# Fitting a nanobody to a Peribacillus NAD(P)H-binding protein

An arginine stands at the start of an alanine-rich helix in this target, an NAD(P)H-binding protein from Peribacillus. Its long, charged side chain is conspicuous in a largely nonpolar site, which also takes in a beta strand and neighbouring helices and loops.

Target sequence: MDKNGAIKLVDAAKKNGIERFVMLSSFGSDNPEQAQEGMRHYLEAKHDADEYLKASELTYTIVRPVTLTNEQAIGKIFADEKVDHTNKSIPRTDVAAVLAQSVIEEKTFNKTFKIFSGTLRIKEALNNI

Starting nanobody: EVQLLESGGGLVQPGGSLRLSCAASGRTSNILLMGWFRQAPGKGREFVATIVVERGNAYYGDSVKGRFTISRDNSKNTAYLQMNSLRAEDTAVYYCAALADLKSGNVVNLIYTYWGQGTQVTVSS

Predicted starting complex, target first:
Amino acid sequence: MDKNGAIKLVDAAKKNGIERFVMLSSFGSDNPEQAQEGMRHYLEAKHDADEYLKASELTYTIVRPVTLTNEQAIGKIFADEKVDHTNKSIPRTDVAAVLAQSVIEEKTFNKTFKIFSGTLRIKEALNNI
Amino acid sequence: EVQLLESGGGLVQPGGSLRLSCAASGRTSNILLMGWFRQAPGKGREFVATIVVERGNAYYGDSVKGRFTISRDNSKNTAYLQMNSLRAEDTAVYYCAALADLKSGNVVNLIYTYWGQGTQVTVSS
């Protein structure tokens, strides 16, 4: 999603009285200039969307997953604000569960963090960010 | 494409119970979460409950925890919200929502992709 798409979604959330905004972003969107040339414009668009949301009045959470898989969910992740590199992946259902927990998990309010498959239950991982 | 149809709303006295249903149709095999939100007049939309389809884990907003239970019938692609010990402040339009079709790197979503049209719950003496 580019910046214009993020503006539309944030504006729609405000118009509908939605104050809690949990957004799925991308692992490399914090440093798009370090990406391979083919990915740079994509990650720049993600970065711009992330920054627009952060500047909004919404209580945001931005989740930056690694590569998603269709493997069976395991219910255990690693979550951290500062991870520069990993070759891990994460099942789509585990990402969905992180998004769901984040709606109510105060430790994720106004936070941006990266996730991949790991060893902690989702609630425990999110409480350590 | 997923369509959601809520049912089961109505008028109930304080302390009473209702069960809401949300039937999903279309590309239901890709649904990852089903959940409920509510909106009272003049207020923002409030998270009520959600269930992870594959694992069955449920999450609840603080205002309903202990009183509401979300469940799902996998054979019918239907989520249920059992609402017990209802209070006047539970009066709202209740919306079913579903999250589906996550894609790595190409998806920037609100937590839920599809929404129903809503069903009114009124708790009044």

The starting binder meets the target's Arg92–Ile104 helix with its three binding loops (CDR1, CDR2 and CDR3) and framework residue Phe47. CDR3 also reaches the target's Arg20–Leu24 strand, Tyr42 and Lys46. Residues are numbered sequentially along each chain, without an antibody numbering scheme.

Each step modifies the parent, meaning the best design so far. All structures, and all verdicts on whether binding rises, falls or holds, come from computation rather than measurement.

Step 1. With p.Arg55Ile/p.Asn106Ser/p.Asn109Gly, computed binding goes up. In CDR2, Ile55 only grazes target Ala73, where arginine rested. In CDR3, Ser106 gives up a backbone hydrogen bond to target Tyr42, and position 109 stays loosely against the strand. These thinner contacts do not explain the gain, and no single substitution can take the credit. All three enter the parent.

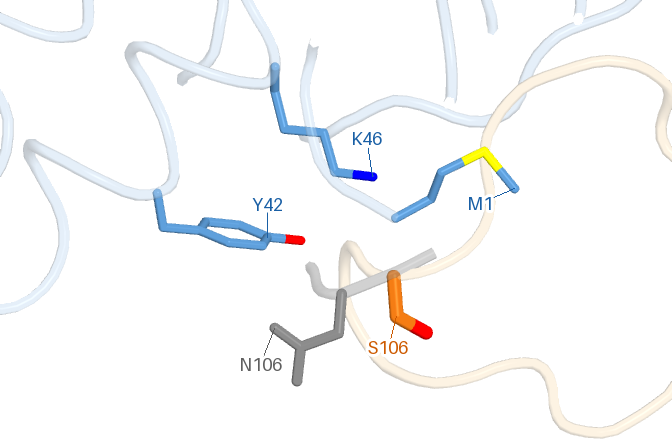
The site of p.Asn106Ser, with the old side chain in gray, the new in orange, and target Met1, Tyr42 and Lys46 in blue. Only one of the repeated predictions is pictured each time, with dashes for its possible hydrogen bonds; the text counts only contacts that most of the models share.

Step 2. The CDR3 combination p.Gly105Ala/p.Val107Tyr/p.Val108Pro is expected to reduce affinity sharply. The parent's Gly105 makes backbone hydrogen bonds to target Tyr42 and Lys46, while its two valines lie against target Leu24, Ala6 and Met23. All three replacements make only glancing contact. A bulky ring beside a rigid proline may distort the loop, though their effects cannot be separated. The parent stays.

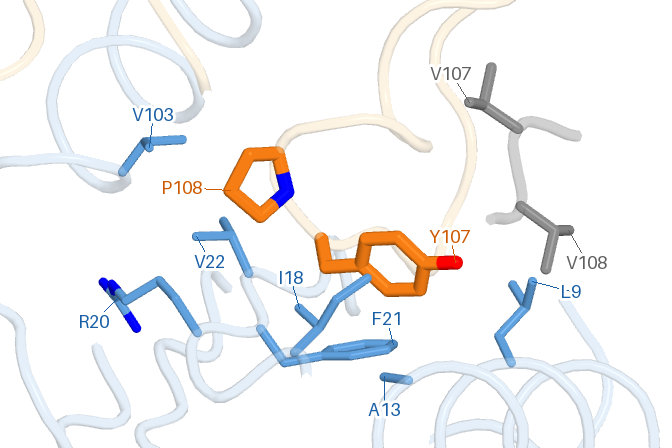
The substitutions p.Val107Tyr/p.Val108Pro near target Arg20, Phe21 and Val22, with the old binder laid onto the new pose.

Step 3. Computed binding holds steady with p.Ser104Leu/p.Val107Gly/p.Val108Ile. Binder position 104 trades a backbone hydrogen bond to target Tyr42 for nonpolar contact with target Leu68, while positions 107 and 108 loosen their hold on the strand. Framework Arg45 gains a backbone hydrogen bond with target Asn16. Gains and losses may cancel, and the parent is retained.

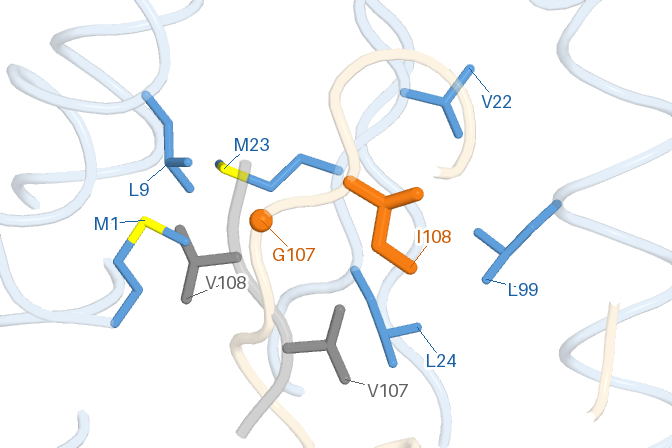
The substitutions p.Val107Gly/p.Val108Ile near target Met1, Met23 and Leu24, with the old binder laid onto the new pose.

Step 4. With p.Tyr59Asn/p.Gly105His/p.Ser106Pro, computed binding goes down. In CDR2, Tyr59 spans target Ala100, Gln101 and Ile104, and the smaller asparagine no longer covers Ala100. In CDR3, His105 lacks glycine's backbone hydrogen bonds, and Pro106 just brushes target Tyr42. Either reduced helix coverage or a stiffer loop could be responsible. None of the three is kept.

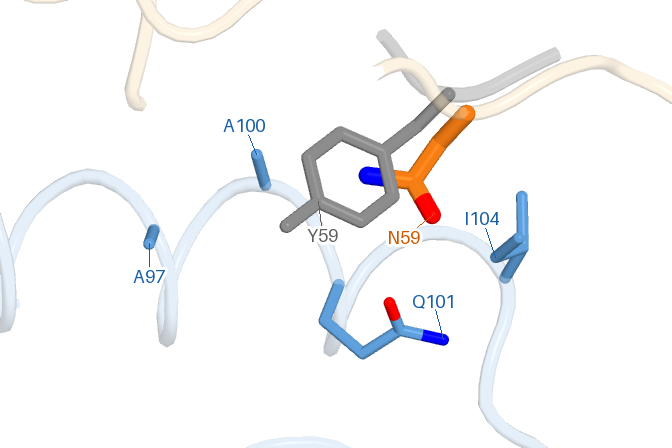
The site of p.Tyr59Asn beside target Ala100, Gln101 and Ile104.

Step 5. The single substitution p.Lys103Val leaves predicted affinity about the same. This CDR3 lysine only skims target Leu68, and valine is similarly loose near target Leu24, Leu68 and Arg92. Binder Leu102 stops leaning on that arginine, at no evident net cost. Lysine remains.

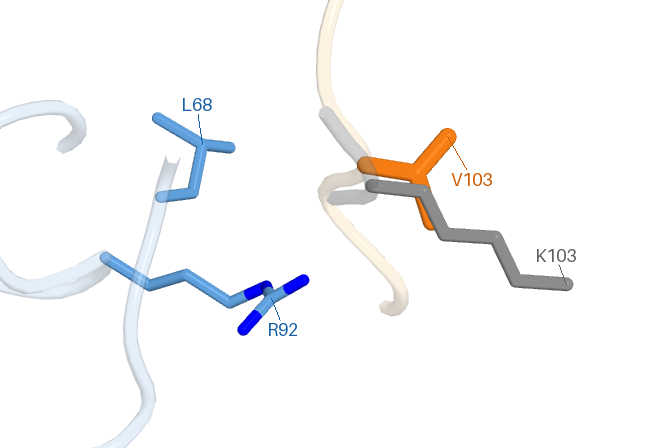
The site of p.Lys103Val with target Leu68 and Arg92.

Step 6. In CDR1, p.Leu32Asp is expected to enhance affinity. Leucine lies against target Arg92 and Ala96, whereas aspartate forms a salt bridge with the arginine. Binder Leu102 also picks up contact with target Ala96. A small polar side chain plausibly suits this charged end of the helix better than a greasy one. Asp32 joins the parent.

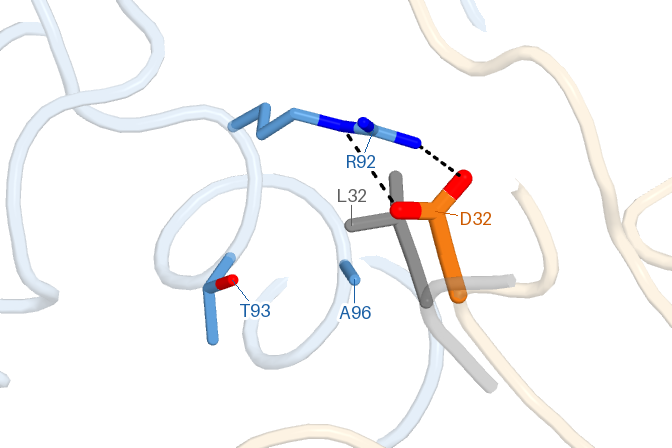
The site of p.Leu32Asp with target Arg92, Thr93 and Ala96.

Step 7. Little happens to computed binding with p.Ser104Tyr. In the current parent, this CDR3 serine sits against target Thr67. Tyrosine meets target Val66 instead, and binder Arg45 gains a hydrogen bond to target Asn16. There seems to be room for a ring but no reward for one, so serine stays.

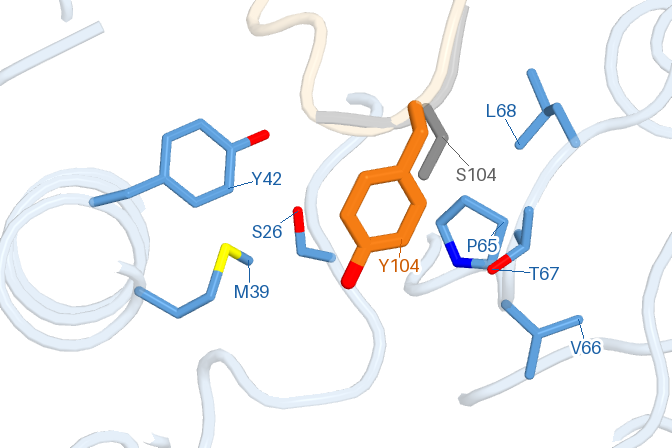
The site of p.Ser104Tyr near target Val66, Thr67 and Leu68.

Step 8. Predicted affinity is essentially unchanged by p.Asn30Met/p.Glu54Asp/p.Gly105Leu. In CDR2, Asp54 keeps glutamate's hydrogen bond to target Thr93 and adds a salt bridge with target Arg92. However, CDR1 position 30 loses its backbone hydrogen bond to that arginine, and CDR3 position 105 loses those to target Tyr42 and Lys46. The effects may offset one another, and the set is dropped.

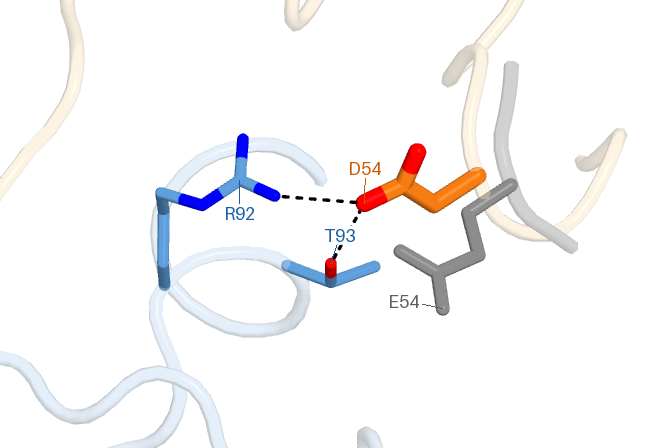
The site of p.Glu54Asp beside target Arg92 and Thr93.

Step 9. With p.Leu110Ile, computed binding stays level. Both isomers rest on target Phe21, and isoleucine also reaches target Ile18. This nonpolar patch appears to accept either branching pattern from CDR3. The parent keeps leucine.

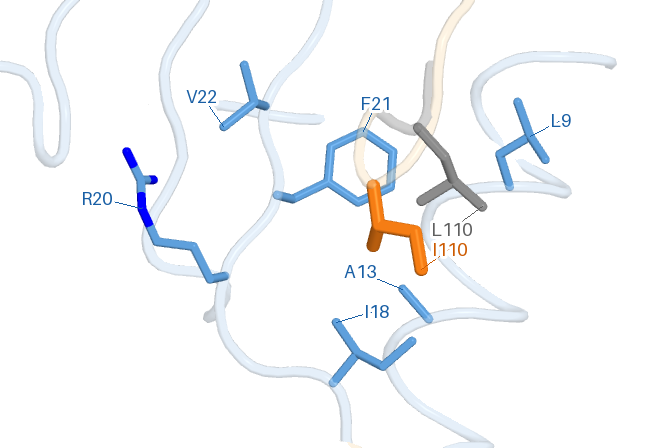
The site of p.Leu110Ile near target Ile18 and Phe21.

Step 10. The substitution p.Asp32Asn is expected to preserve affinity. The neutral amide loses the salt bridge and makes only faint contact with target Arg92 and Ala96. This qualifies step 6: the benefit there may owe more to replacing leucine with something small and polar than to charge pairing. Asp32 is retained.

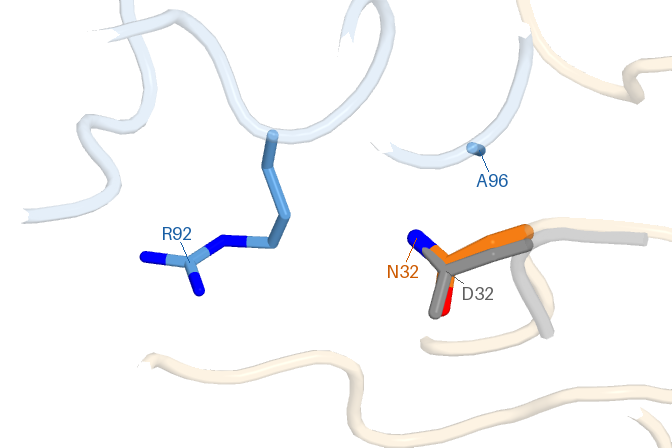
The site of p.Asp32Asn with target Arg92 and Ala96.

Step 11. Together, p.Lys103Arg/p.Val108Ala/p.Gly109Asn make no clear difference to computed binding. Binder Arg103, like lysine, hardly reaches target Leu68. Binder positions 108 and 109, both loosely engaged in this parent, now settle against target Leu24 and Leu9 respectively. The closer contacts bring no net advantage, and the parent stands.

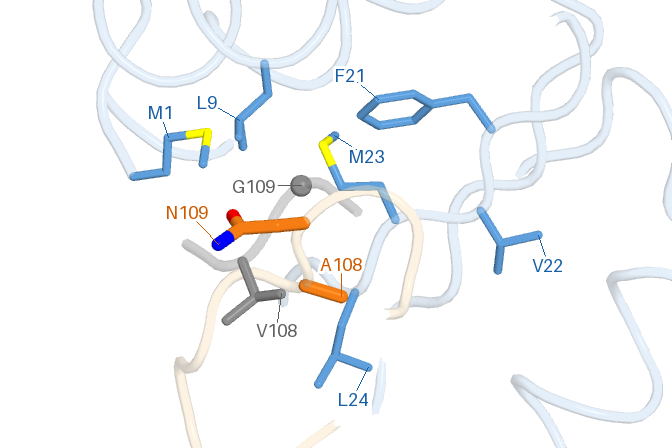
The substitutions p.Val108Ala/p.Gly109Asn near target Leu9, Met23 and Leu24.

Step 12. Computed binding goes down steeply with p.Val52Trp. In the parent, this CDR2 valine fits against target Ala97, but with tryptophan the binder cannot be placed reliably, so there are no new contacts to interpret. A likely reason is that alanine lets the helix approach too closely to admit an indole ring. Valine stays.

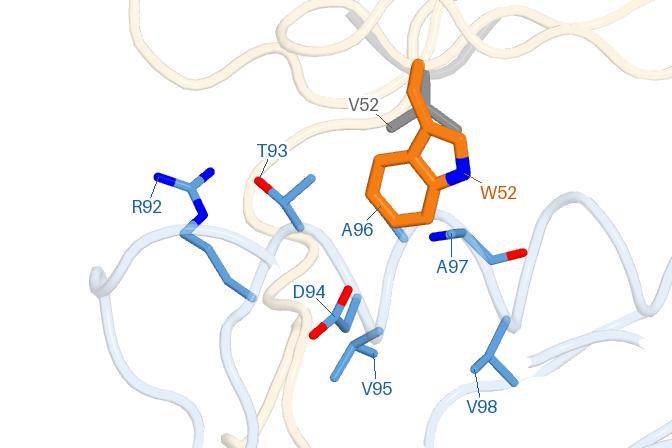
The p.Val52Trp variant laid onto the parent's pose, beside target Thr93, Ala96 and Ala97.

Step 13. Tried on the parent that now carries Asp32, p.Lys103Val again leaves predicted affinity where it was. Lysine and valine both lie at the fringe of target Leu24 and Leu68, which may be why charge and length matter so little. The substitution is not kept.

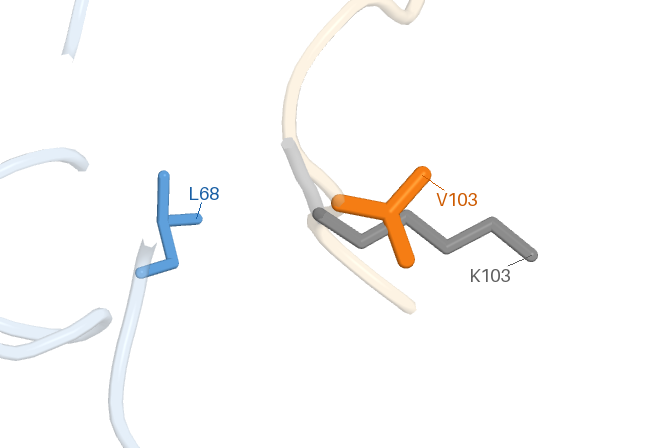
The site of p.Lys103Val beside target Leu68.

Step 14. For p.Val108Met, computed binding is comparable to the parent's. Valine merely brushes target Leu9, Met23 and Leu24, while the longer, flexible methionine nestles among target Met1, Met23, Lys46 and Ala49. The contacts do not reveal why this fuller fit earns nothing. Valine remains in CDR3.

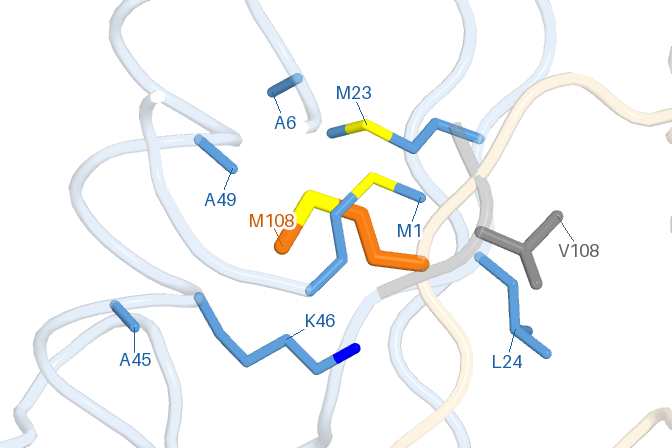
The site of p.Val108Met among target Met1, Met23, Lys46 and Ala49.

Step 15. In CDR1, p.Leu33Met has no appreciable effect on expected affinity. Both side chains cover target Ala96 and Ala100, and binder Val52 adds contact with the former. Two nonpolar residues of similar size seem to serve equally well on this flat surface. The parent is unchanged.

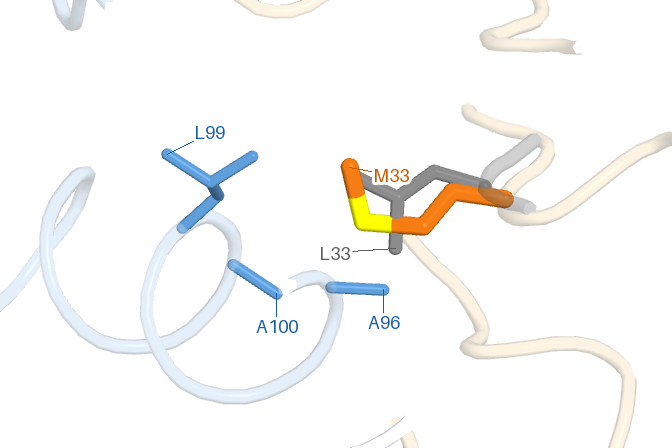
The site of p.Leu33Met facing target Ala96, Leu99 and Ala100.

Step 16. Near the base of CDR3, p.Leu99Pro sends computed binding up. The binder's leucine only grazes the target's own Leu99, and proline makes no lasting contact at all. Elsewhere, binder Asp101 gains a salt bridge with target Arg92, binder Arg45 a hydrogen bond to target Asn16, and binder Val52 contact with target Ala96. Binder Leu33 and Ile111 ease off target Ala100 and Leu99 respectively. Proline restricts the backbone, so it may act indirectly by shaping the loop. Pro99 enters the parent.

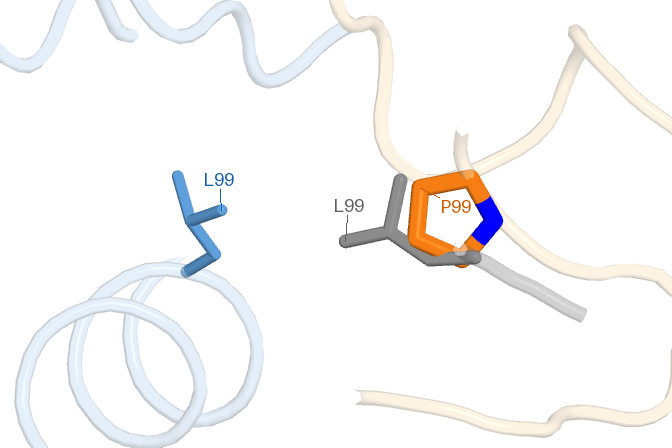
The binder's p.Leu99Pro shown with the target's Leu99.

Step 17. With p.Lys103Gly, computed binding barely moves. In this parent, the lysine lies against target Leu68 and Arg92, contacts that glycine mostly surrenders. Binder Asn30 and Arg45 lose hydrogen bonds, and binder Val107 exchanges target Gly5 for Lys46. As with valine and arginine, the side chain at position 103 seems to matter little. The parent is kept.

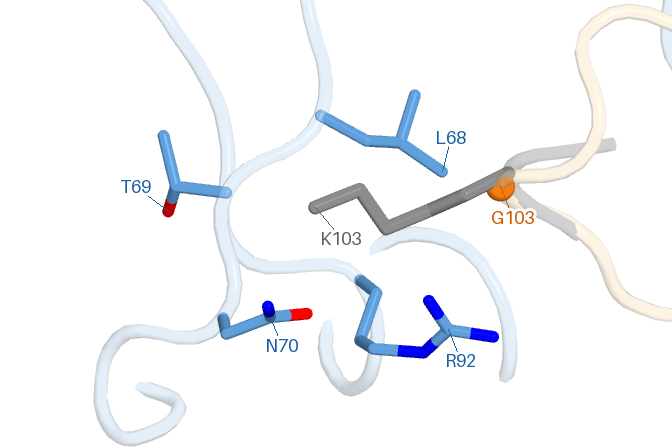
The site of p.Lys103Gly near target Leu68, Thr69, Asn70 and Arg92.

The best design overall comes from step 16 and carries p.Leu32Asp/p.Arg55Ile/p.Leu99Pro/p.Asn106Ser/p.Asn109Gly. Its computed binding is far better than the starting nanobody's, and its interface is predicted with confidence.

Final sequence: EVQLLESGGGLVQPGGSLRLSCAASGRTSNIDLMGWFRQAPGKGREFVATIVVEIGNAYYGDSVKGRFTISRDNSKNTAYLQMNSLRAEDTAVYYCAAPADLKSGSVVGLIYTYWGQGTQVTVSS

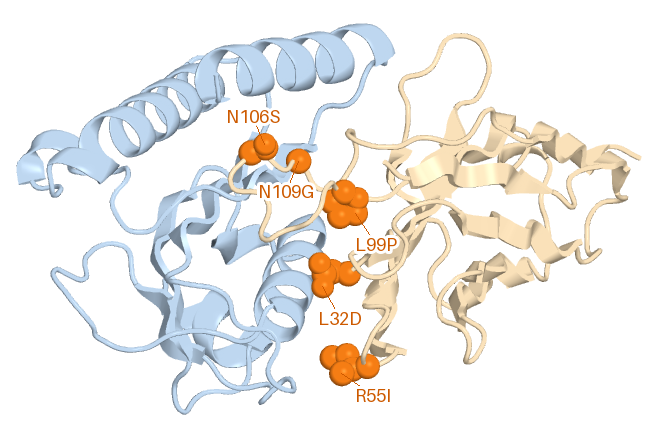
The whole final complex, with the target in pale blue, the binder in pale orange and side chains that differ from the start as orange spheres.

For this target, the predictions favor polar partners around Arg92 and close nonpolar packing along the rest of its helix. Binder Asp32 and Asp101 pair with the arginine, although asparagine does about as well at position 32. The helix's alanines suit a compact valine at binder position 52 and leucine or methionine at 33. Binder Leu102 lies between helix and strand, while the aromatic Phe47 and Tyr59 cover the helix's far end. Of those three, only Tyr59 is varied, and never alone.

In CDR3, the predictions favor proline at position 99. In the final model, binder Val108 and Leu110 make backbone hydrogen bonds with the target strand, and binder Val107 supplies nonpolar packing. Framework Arg45 engages target Asn16. Binder positions 103, 104, 108 and 110 tolerate some substitution, but added contact there brings no predicted gain.

The clearest thing to avoid is tryptophan-sized bulk at binder position 52. The predictions also disfavor the combinations that place proline at 106 or 108, one of which also shrinks Tyr59, though the blame cannot be assigned to any one substitution.